Biochemist: The target is a polyketide cyclase/dehydrase from Halobacteria: MSDRSEGPSGPLDVPTLEVLARRGSSHPLVAAWAFRPDSISPRVLELELDRTQYPGTVASVRVDVRWFTGGDYTVHYLESRETGAWQCRWDRHPKPDAPREHFHPPPDAAPTVEPSPLDGTHHLEVLFGALEWIGERVAELHDA

The starting nanobody, numbered sequentially, is: EVQLVESGGGLVQAGGSLRLSCVASGIGSSLKPMAWYRQPPGNERDWVATIFSKFPLYADSVKGRFTVSRDNAKNTLYLQMNSLEPEDTATYYCWDIYRDIWGQGTLVTVSS

Co-folded model of the target and the binder:
């Protein structure tokens, strides 16, 4: 087996997830947040987005964030609709034949990745960049 | 040091218009994202509008009446408010979301 490293490296960075919860929860698109499975042993920061800002009917909209001490992350955006899921994901982790920072495009977070559209590697830059992208998606939905 | 200063508030009769400005100093070339909030007398701050790179989003209560825009060369955020109603009476604040910096606010009073 060749020396290929896949997936995020290092343990979860709980202090960073806590910063992301505090700063992310003040963003106008974010309605609520929670750690999963719980706040004692968090693995994922779940940001519930404000459905009232979306046109039409969605069952739920959320961003799931994992952040690791080496700076690797997953930021997963999911719209749950009656017609199915619409989702994408911004990742930073080693991946064969792709940049460490890459994007799994919508509507199904495709396994064939694109270069990440996010600018910067700091956790606030990543989260606010993703929320900016989502805001433009929401605005485009109103324009459709 | 980043500061935000709102202006353009005042007294206006229902059906009238005002344009608010929010001038940023010390902000770099990127003004993303920015928002307008308002605080009616005796109430909490309510979201009004957010402007992202290309497109704004609006609260339902102001859609079609208010327009947010910005002039990056002047580091200025605008809120054009048309068809004003007494319920629009509030202190209006601009907010640099990324930097978490608020202006001091500008009072808008809409009389019937």

Structural biologist: All the structures and outcomes we discuss come from computation, not from experiment.

Biochemist: The first candidate is L57Y. Better, worse or a tie?

Structural biologist: Better, by prediction. In the binder's CDR2, Leu57 lies against target Val138 and Ala139. The pose shifts, and Tyr57 meets target His27 and Pro28 instead, rings that plausibly suit an aromatic partner. Binder Phe52 trades target Leu29 and Gly135 for Pro28 and Phe128, so the gain may be distributed. This becomes the working design.

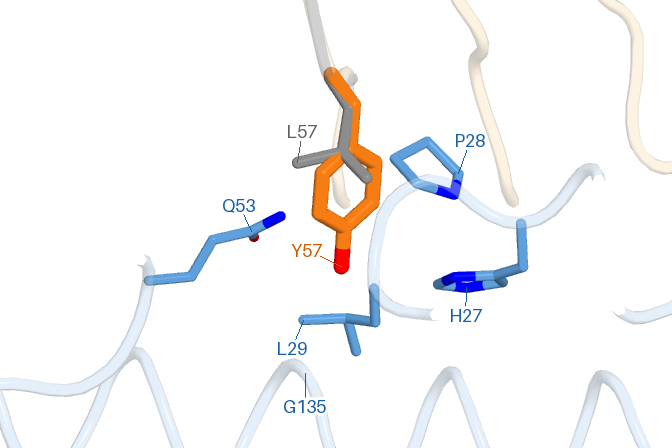
L57Y near target His27 and Pro28, with the old binder laid onto the new pose, the old side chain gray, the new orange and target residues blue. Dashes in these pictures mark polar contacts in a single prediction; the description keeps to bonds found in a majority of the models.

Biochemist: Is F52R/S53R/D100L enhancing, neutral or detrimental for affinity?

Structural biologist: Strongly detrimental in the model, with no reliable pose. Binder Phe52 normally contacts target His27, Pro28, Phe128 and Glu132, Ser53 hydrogen-bonds to Glu132, and Asp100 rests against target Arg23. Arginine may fit poorly among those rings, but the effects cannot be separated.

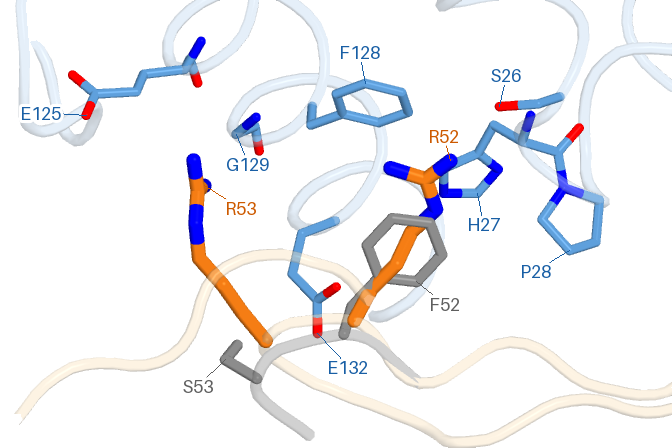
F52R and S53R, laid onto the earlier pose, near target His27, Pro28, Phe128 and Glu132.

Biochemist: K32R/F55Y/R99F binds about as well as the working design: true or false?

Structural biologist: False; it is predicted to bind far worse, and its placement is uncertain. Binder Lys32 in CDR1 forms a salt bridge with target Glu125, Phe55 covers target Gly135 and Glu136, and Arg99 only grazes target Arg23. Those contacts don't single out a cause.

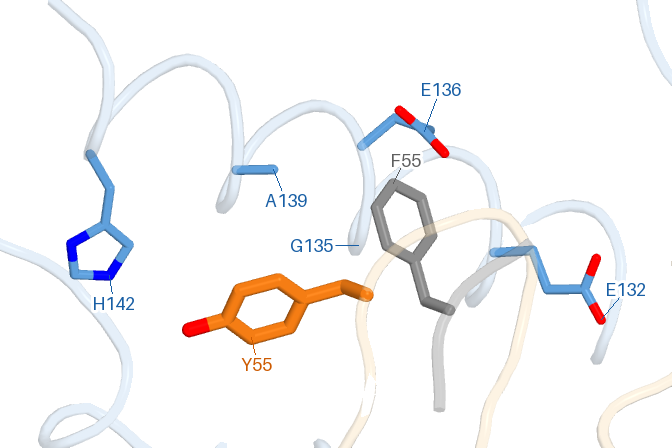
F55Y beside target Gly135, Glu136 and Ala139.

Biochemist: What does K54R/I97V do to complex formation?

Structural biologist: It is predicted to be disfavoured. Binder Lys54 has a backbone hydrogen bond to target Glu132 and a salt bridge to Glu136. In CDR3, Ile97 has a backbone hydrogen bond to target Arg23 and touches Phe128. Both substitutions are conservative, and without a dependable pose the loss is unexplained.

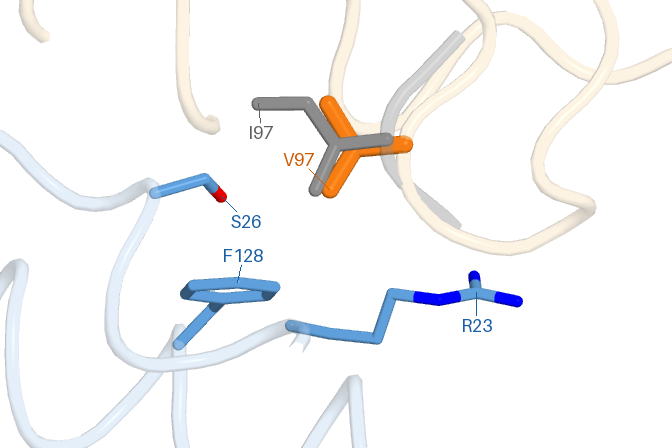
I97V beside target Arg23, Ser26 and Phe128.

Biochemist: Does T50I/S53G/Y98L make the binder less effective?

Structural biologist: Yes, much less in the prediction, which finds no convincing arrangement. Binder Thr50 ordinarily touches target Pro28, and glycine lacks the hydroxyl that Ser53 offers target Glu132. Binder Tyr98 spans target Leu124, Glu125 and Phe128, with its backbone bonded to Arg23. Any of these changes could be responsible.

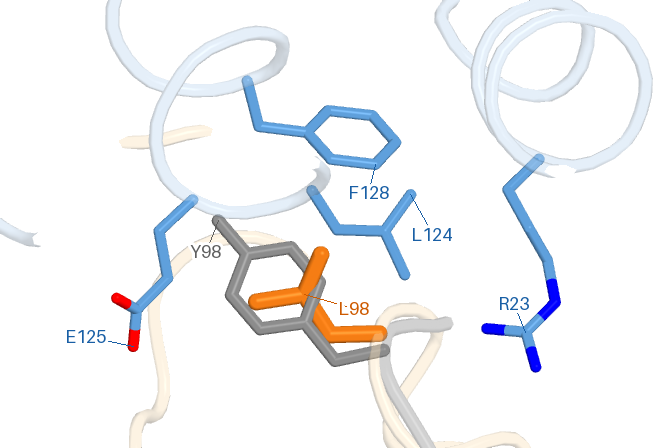
Y98L beside target Arg23, Leu124, Glu125 and Phe128.

Biochemist: How would you tag T50N/F52L/D100E: better, worse or tied?

Structural biologist: Far worse, as computed, with no trustworthy pose. Binder Thr50 and Phe52 share target Pro28, and a polar amide plus a smaller, non-aromatic side chain might cover it less well. The change also lengthens binder Asp100 beside target Arg23, which confounds that inference.

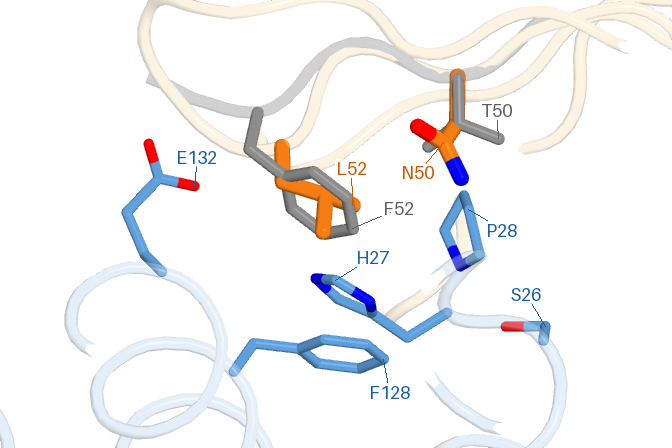
F52L and T50N, laid onto the earlier pose, near target His27, Pro28 and Phe128.

Biochemist: How do you classify the effect of S53H on affinity?

Structural biologist: Detrimental, according to the model. The binder's serine hydrogen-bonds to target Glu132, whereas histidine leans against it and bonds through the backbone. Binder Tyr57 also picks up target Leu29. Giving up the side-chain bond may be the cost in this setting.

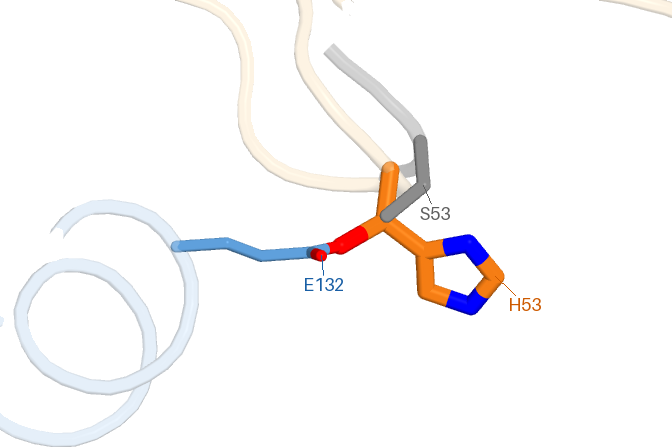
S53H beside target Glu132.

Biochemist: Suppose I say K54N/W95N/D100E leaves binding about equal?

Structural biologist: False; predicted binding is much poorer, and the pose is unresolved. Asparagine cannot reproduce binder Lys54's salt bridge to target Glu136, or the broad surface Trp95 presents to target Ser26. Binder Asp100, next to target Arg23, changes too, so the blame is unassigned.

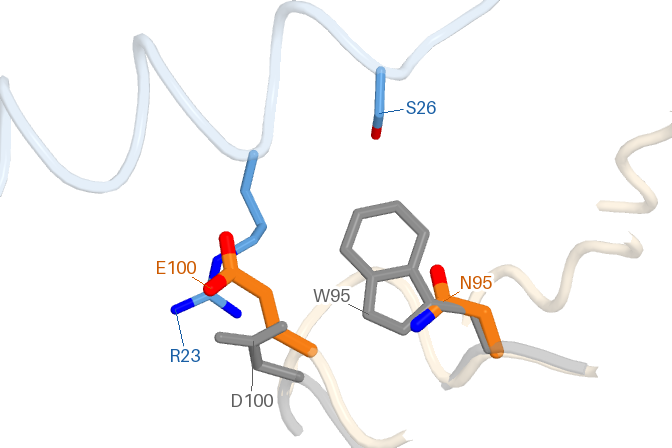
D100E and W95N, laid onto the earlier pose, near target Arg23 and Ser26.

Biochemist: What do you expect of Y98D for complex formation?

Structural biologist: It should be strongly disfavoured, and no credible pose emerges. This substitution alone removes the binder ring lying across target Leu124, Glu125 and Phe128. In the current arrangement, a short acid would presumably cover little of that surface and bring negative charge near Glu125.

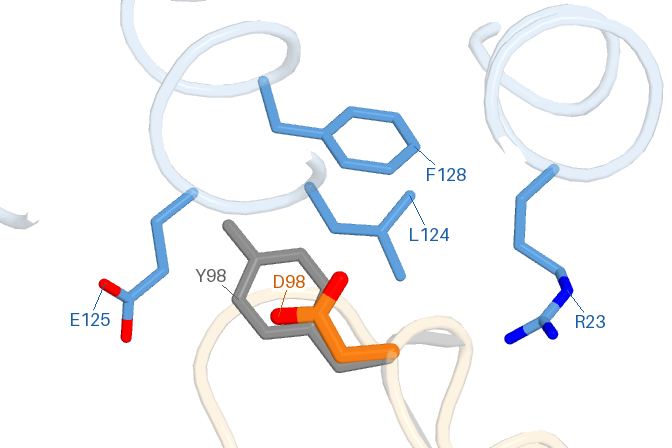
Y98D, laid onto the earlier pose, near target Leu124, Glu125 and Phe128.

Biochemist: Does I97V/Y98E reduce the binder's effectiveness?

Structural biologist: Yes, the computed drop is large, and the binder cannot be placed reliably. Its Ile97 and Tyr98 both bond to target Arg23 through the backbone and both touch Phe128. Shrinking one and charging the other may unsettle that patch in this background.

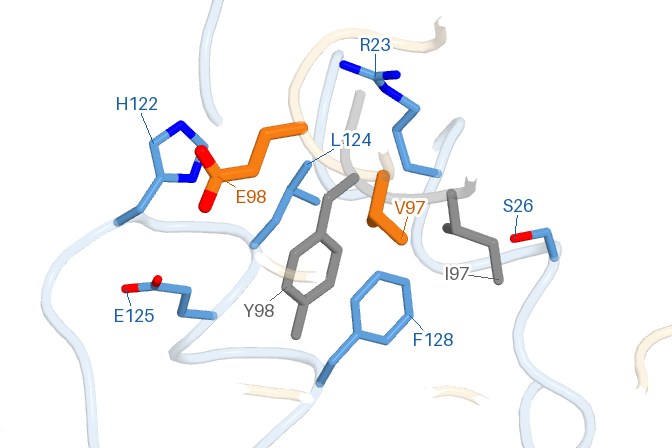
Y98E and I97V beside target Arg23, Glu125 and Phe128.

Biochemist: Is S53R/Y98D better, worse or level?

Structural biologist: Far worse in the prediction, with the docking uncertain. The binder gives up both the serine that bonds to target Glu132 and the tyrosine over Leu124 and Phe128. Arginine could in principle pair with Glu132, but it does not rescue Y98D.

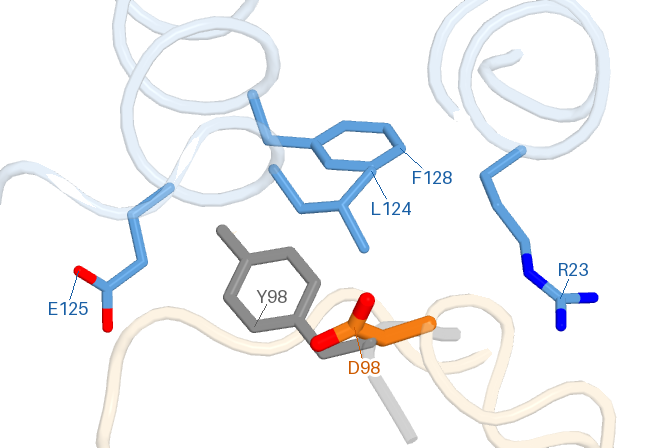
Y98D beside target Arg23, Leu124, Glu125 and Phe128.

Biochemist: Would Y57E/R99Q enhance affinity, harm it or be neutral?

Structural biologist: It is predicted to harm it greatly, leaving no well-defined pose. Binder Tyr57 sits against target His27 and Pro28, while Arg99 hardly reaches target Arg23. That makes the lost ring the likelier cause, though it is not isolated.

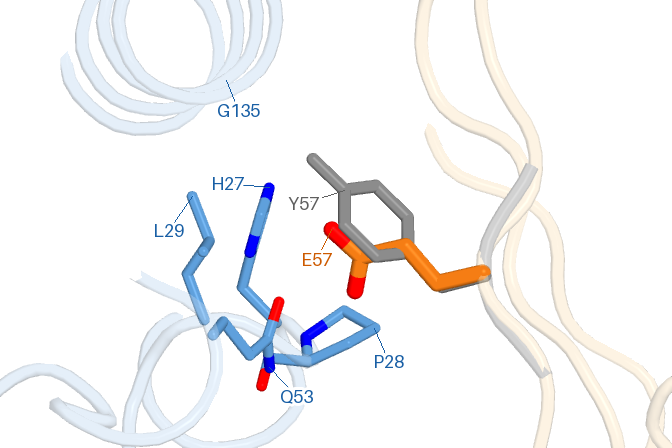
Y57E, laid onto the earlier pose, near target His27 and Pro28.

Biochemist: True or false: S53H/I97V/Y98E and the working design bind about equally?

Structural biologist: False; the candidate is predicted to bind far better and becomes the working design. The pose shifts. Where binder Ser53 bonds to target Glu132, His53 bonds to and rests on Glu136. Binder Val97 and Glu98 keep the backbone bonds to target Arg23 and the contact with Phe128. Val97 adds target Ser26, while position 98 leaves Leu124 and Glu125.

Elsewhere, binder Leu31 gains target Glu132, Pro33 gains His27 and Phe52 regains Leu29. Binder Trp47 loses target Pro28, Phe52 loses Phe128, and Lys54 loses its backbone bond to Glu132. Since S53H and I97V/Y98E each fare worse separately, the benefit belongs to the combination, probably through the new pose.

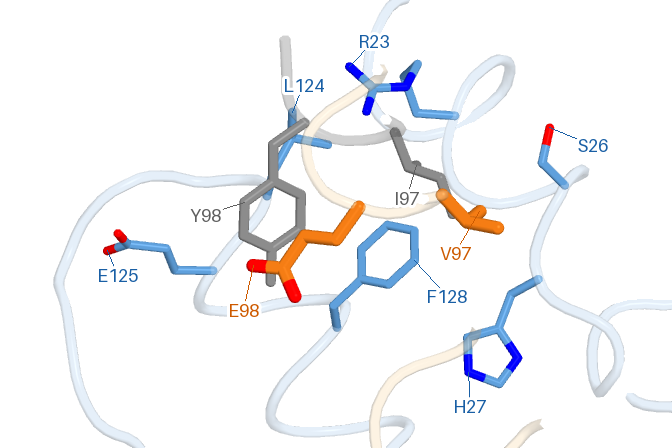
Y98E and I97V beside target Arg23, Ser26 and Phe128.

Biochemist: What is the forecast for complex formation with K32L/T50L/F52L?

Structural biologist: Heavily disfavoured, with no dependable model of the complex. Binder Lys32 now only brushes target Glu132, and Thr50 touches Pro28. Binder Phe52 reaches from target His27, Pro28 and Leu29 to Leu131, Glu132 and Gly135. Leucine may be unable to bridge that loop and helix, although the other substitutions could contribute.

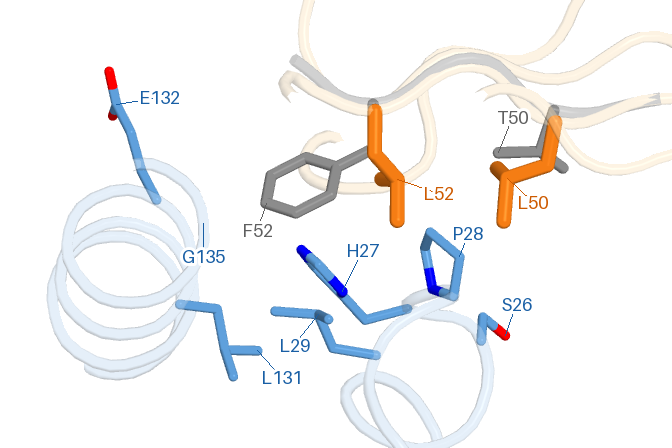
F52L and T50L, laid onto the earlier pose, near target Pro28, Leu29, Leu131 and Gly135.

Biochemist: Does K54R/E98Q render the binder less effective?

Structural biologist: No, it is predicted to be more effective, and both substitutions join the working design. Binder Lys54 now touches target Ala139 and forms a salt bridge with Asp143. Arginine keeps both and adds a hydrogen bond to the Ala139 backbone. Binder Gln98 retains glutamate's contacts with target Arg23 and Phe128, while shedding a charge near an acidic helix. Either could help, and K54R's earlier showing alongside I97V suggests that context matters.

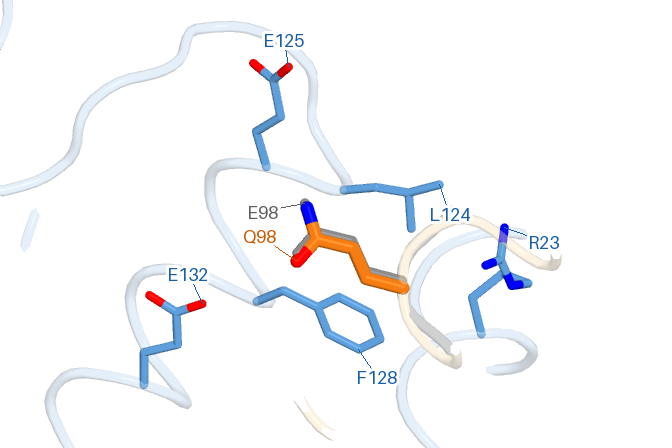
E98Q beside target Arg23, Glu125 and Phe128.

Biochemist: And L31F/Y57E/W95F: better, worse or a tie?

Structural biologist: Far worse, by prediction. Binder Phe31 extends leucine's contact with target Glu132 to Gly135, Glu136 and Ala139, and Lys32 gains a salt bridge to Glu132. But binder Tyr57's contact with target Pro28 and hydrogen bond to Gln53 give way to a glutamate near target Asp50, a like charge. Binder Phe95 loses tryptophan's hold on target Ser26, and Arg54 loses its bond to the Ala139 backbone. Repulsion and lost contacts plausibly outweigh the gains.

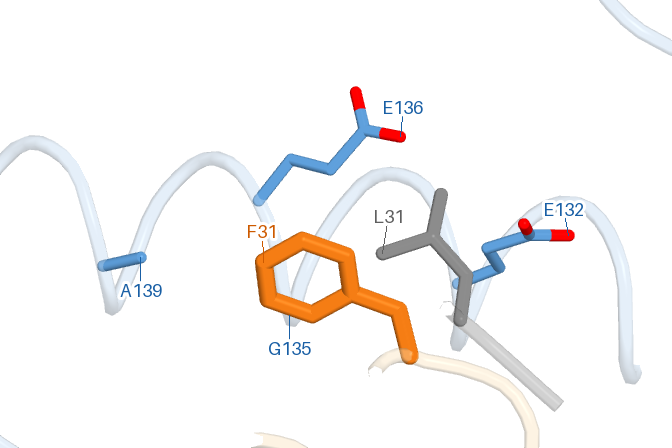
L31F beside target Glu132, Gly135, Glu136 and Ala139.

Biochemist: Which design comes out on top?

Structural biologist: The one carrying S53H/K54R/L57Y/I97V/Y98Q, predicted to bind far better than the start, with a confidently modelled interface: EVQLVESGGGLVQAGGSLRLSCVASGIGSSLKPMAWYRQPPGNERDWVATIFHRFPYYADSVKGRFTVSRDNAKNTLYLQMNSLEPEDTATYYCWDVQRDIWGQGTLVTVSS

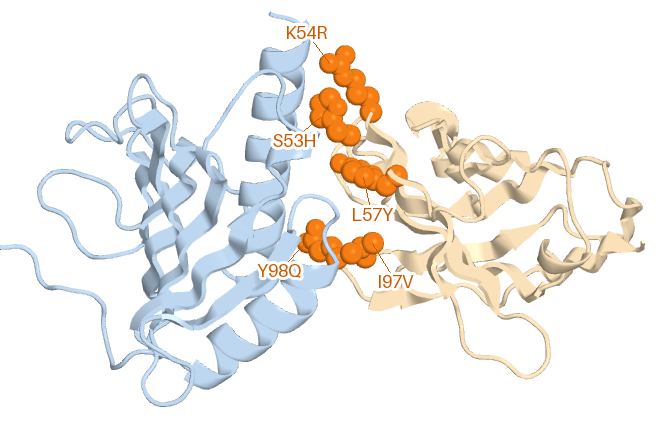
The final complex, with the target pale blue, the binder pale orange and side chains that differ from the start as orange spheres.

Biochemist: So what does this target want from a binder?

Structural biologist: The predictions favor rings against the target's His27–Leu29 loop: binder Pro33, Phe52, which also reaches the Glu132 helix, and Tyr57, which also bonds to target Gln53. Along that helix, they favor binder His53 as a hydrogen-bond partner for Glu136, positively charged Arg54 for Asp143, and hydrophobic Phe55 over Val138, Ala139 and His142. In CDR3, they favor Trp95 against target Ser26, with compact Val97 and neutral, polar Gln98 touching Phe128 and bonding to Arg23 through their backbones.

They discourage aspartate at binder position 98, glutamate at 57, and replacing Phe52 or Trp95, though only the first is tested alone. Above all, the preferences at 53, 97 and 98 depend on one another, so the predictions favor choosing those side chains together.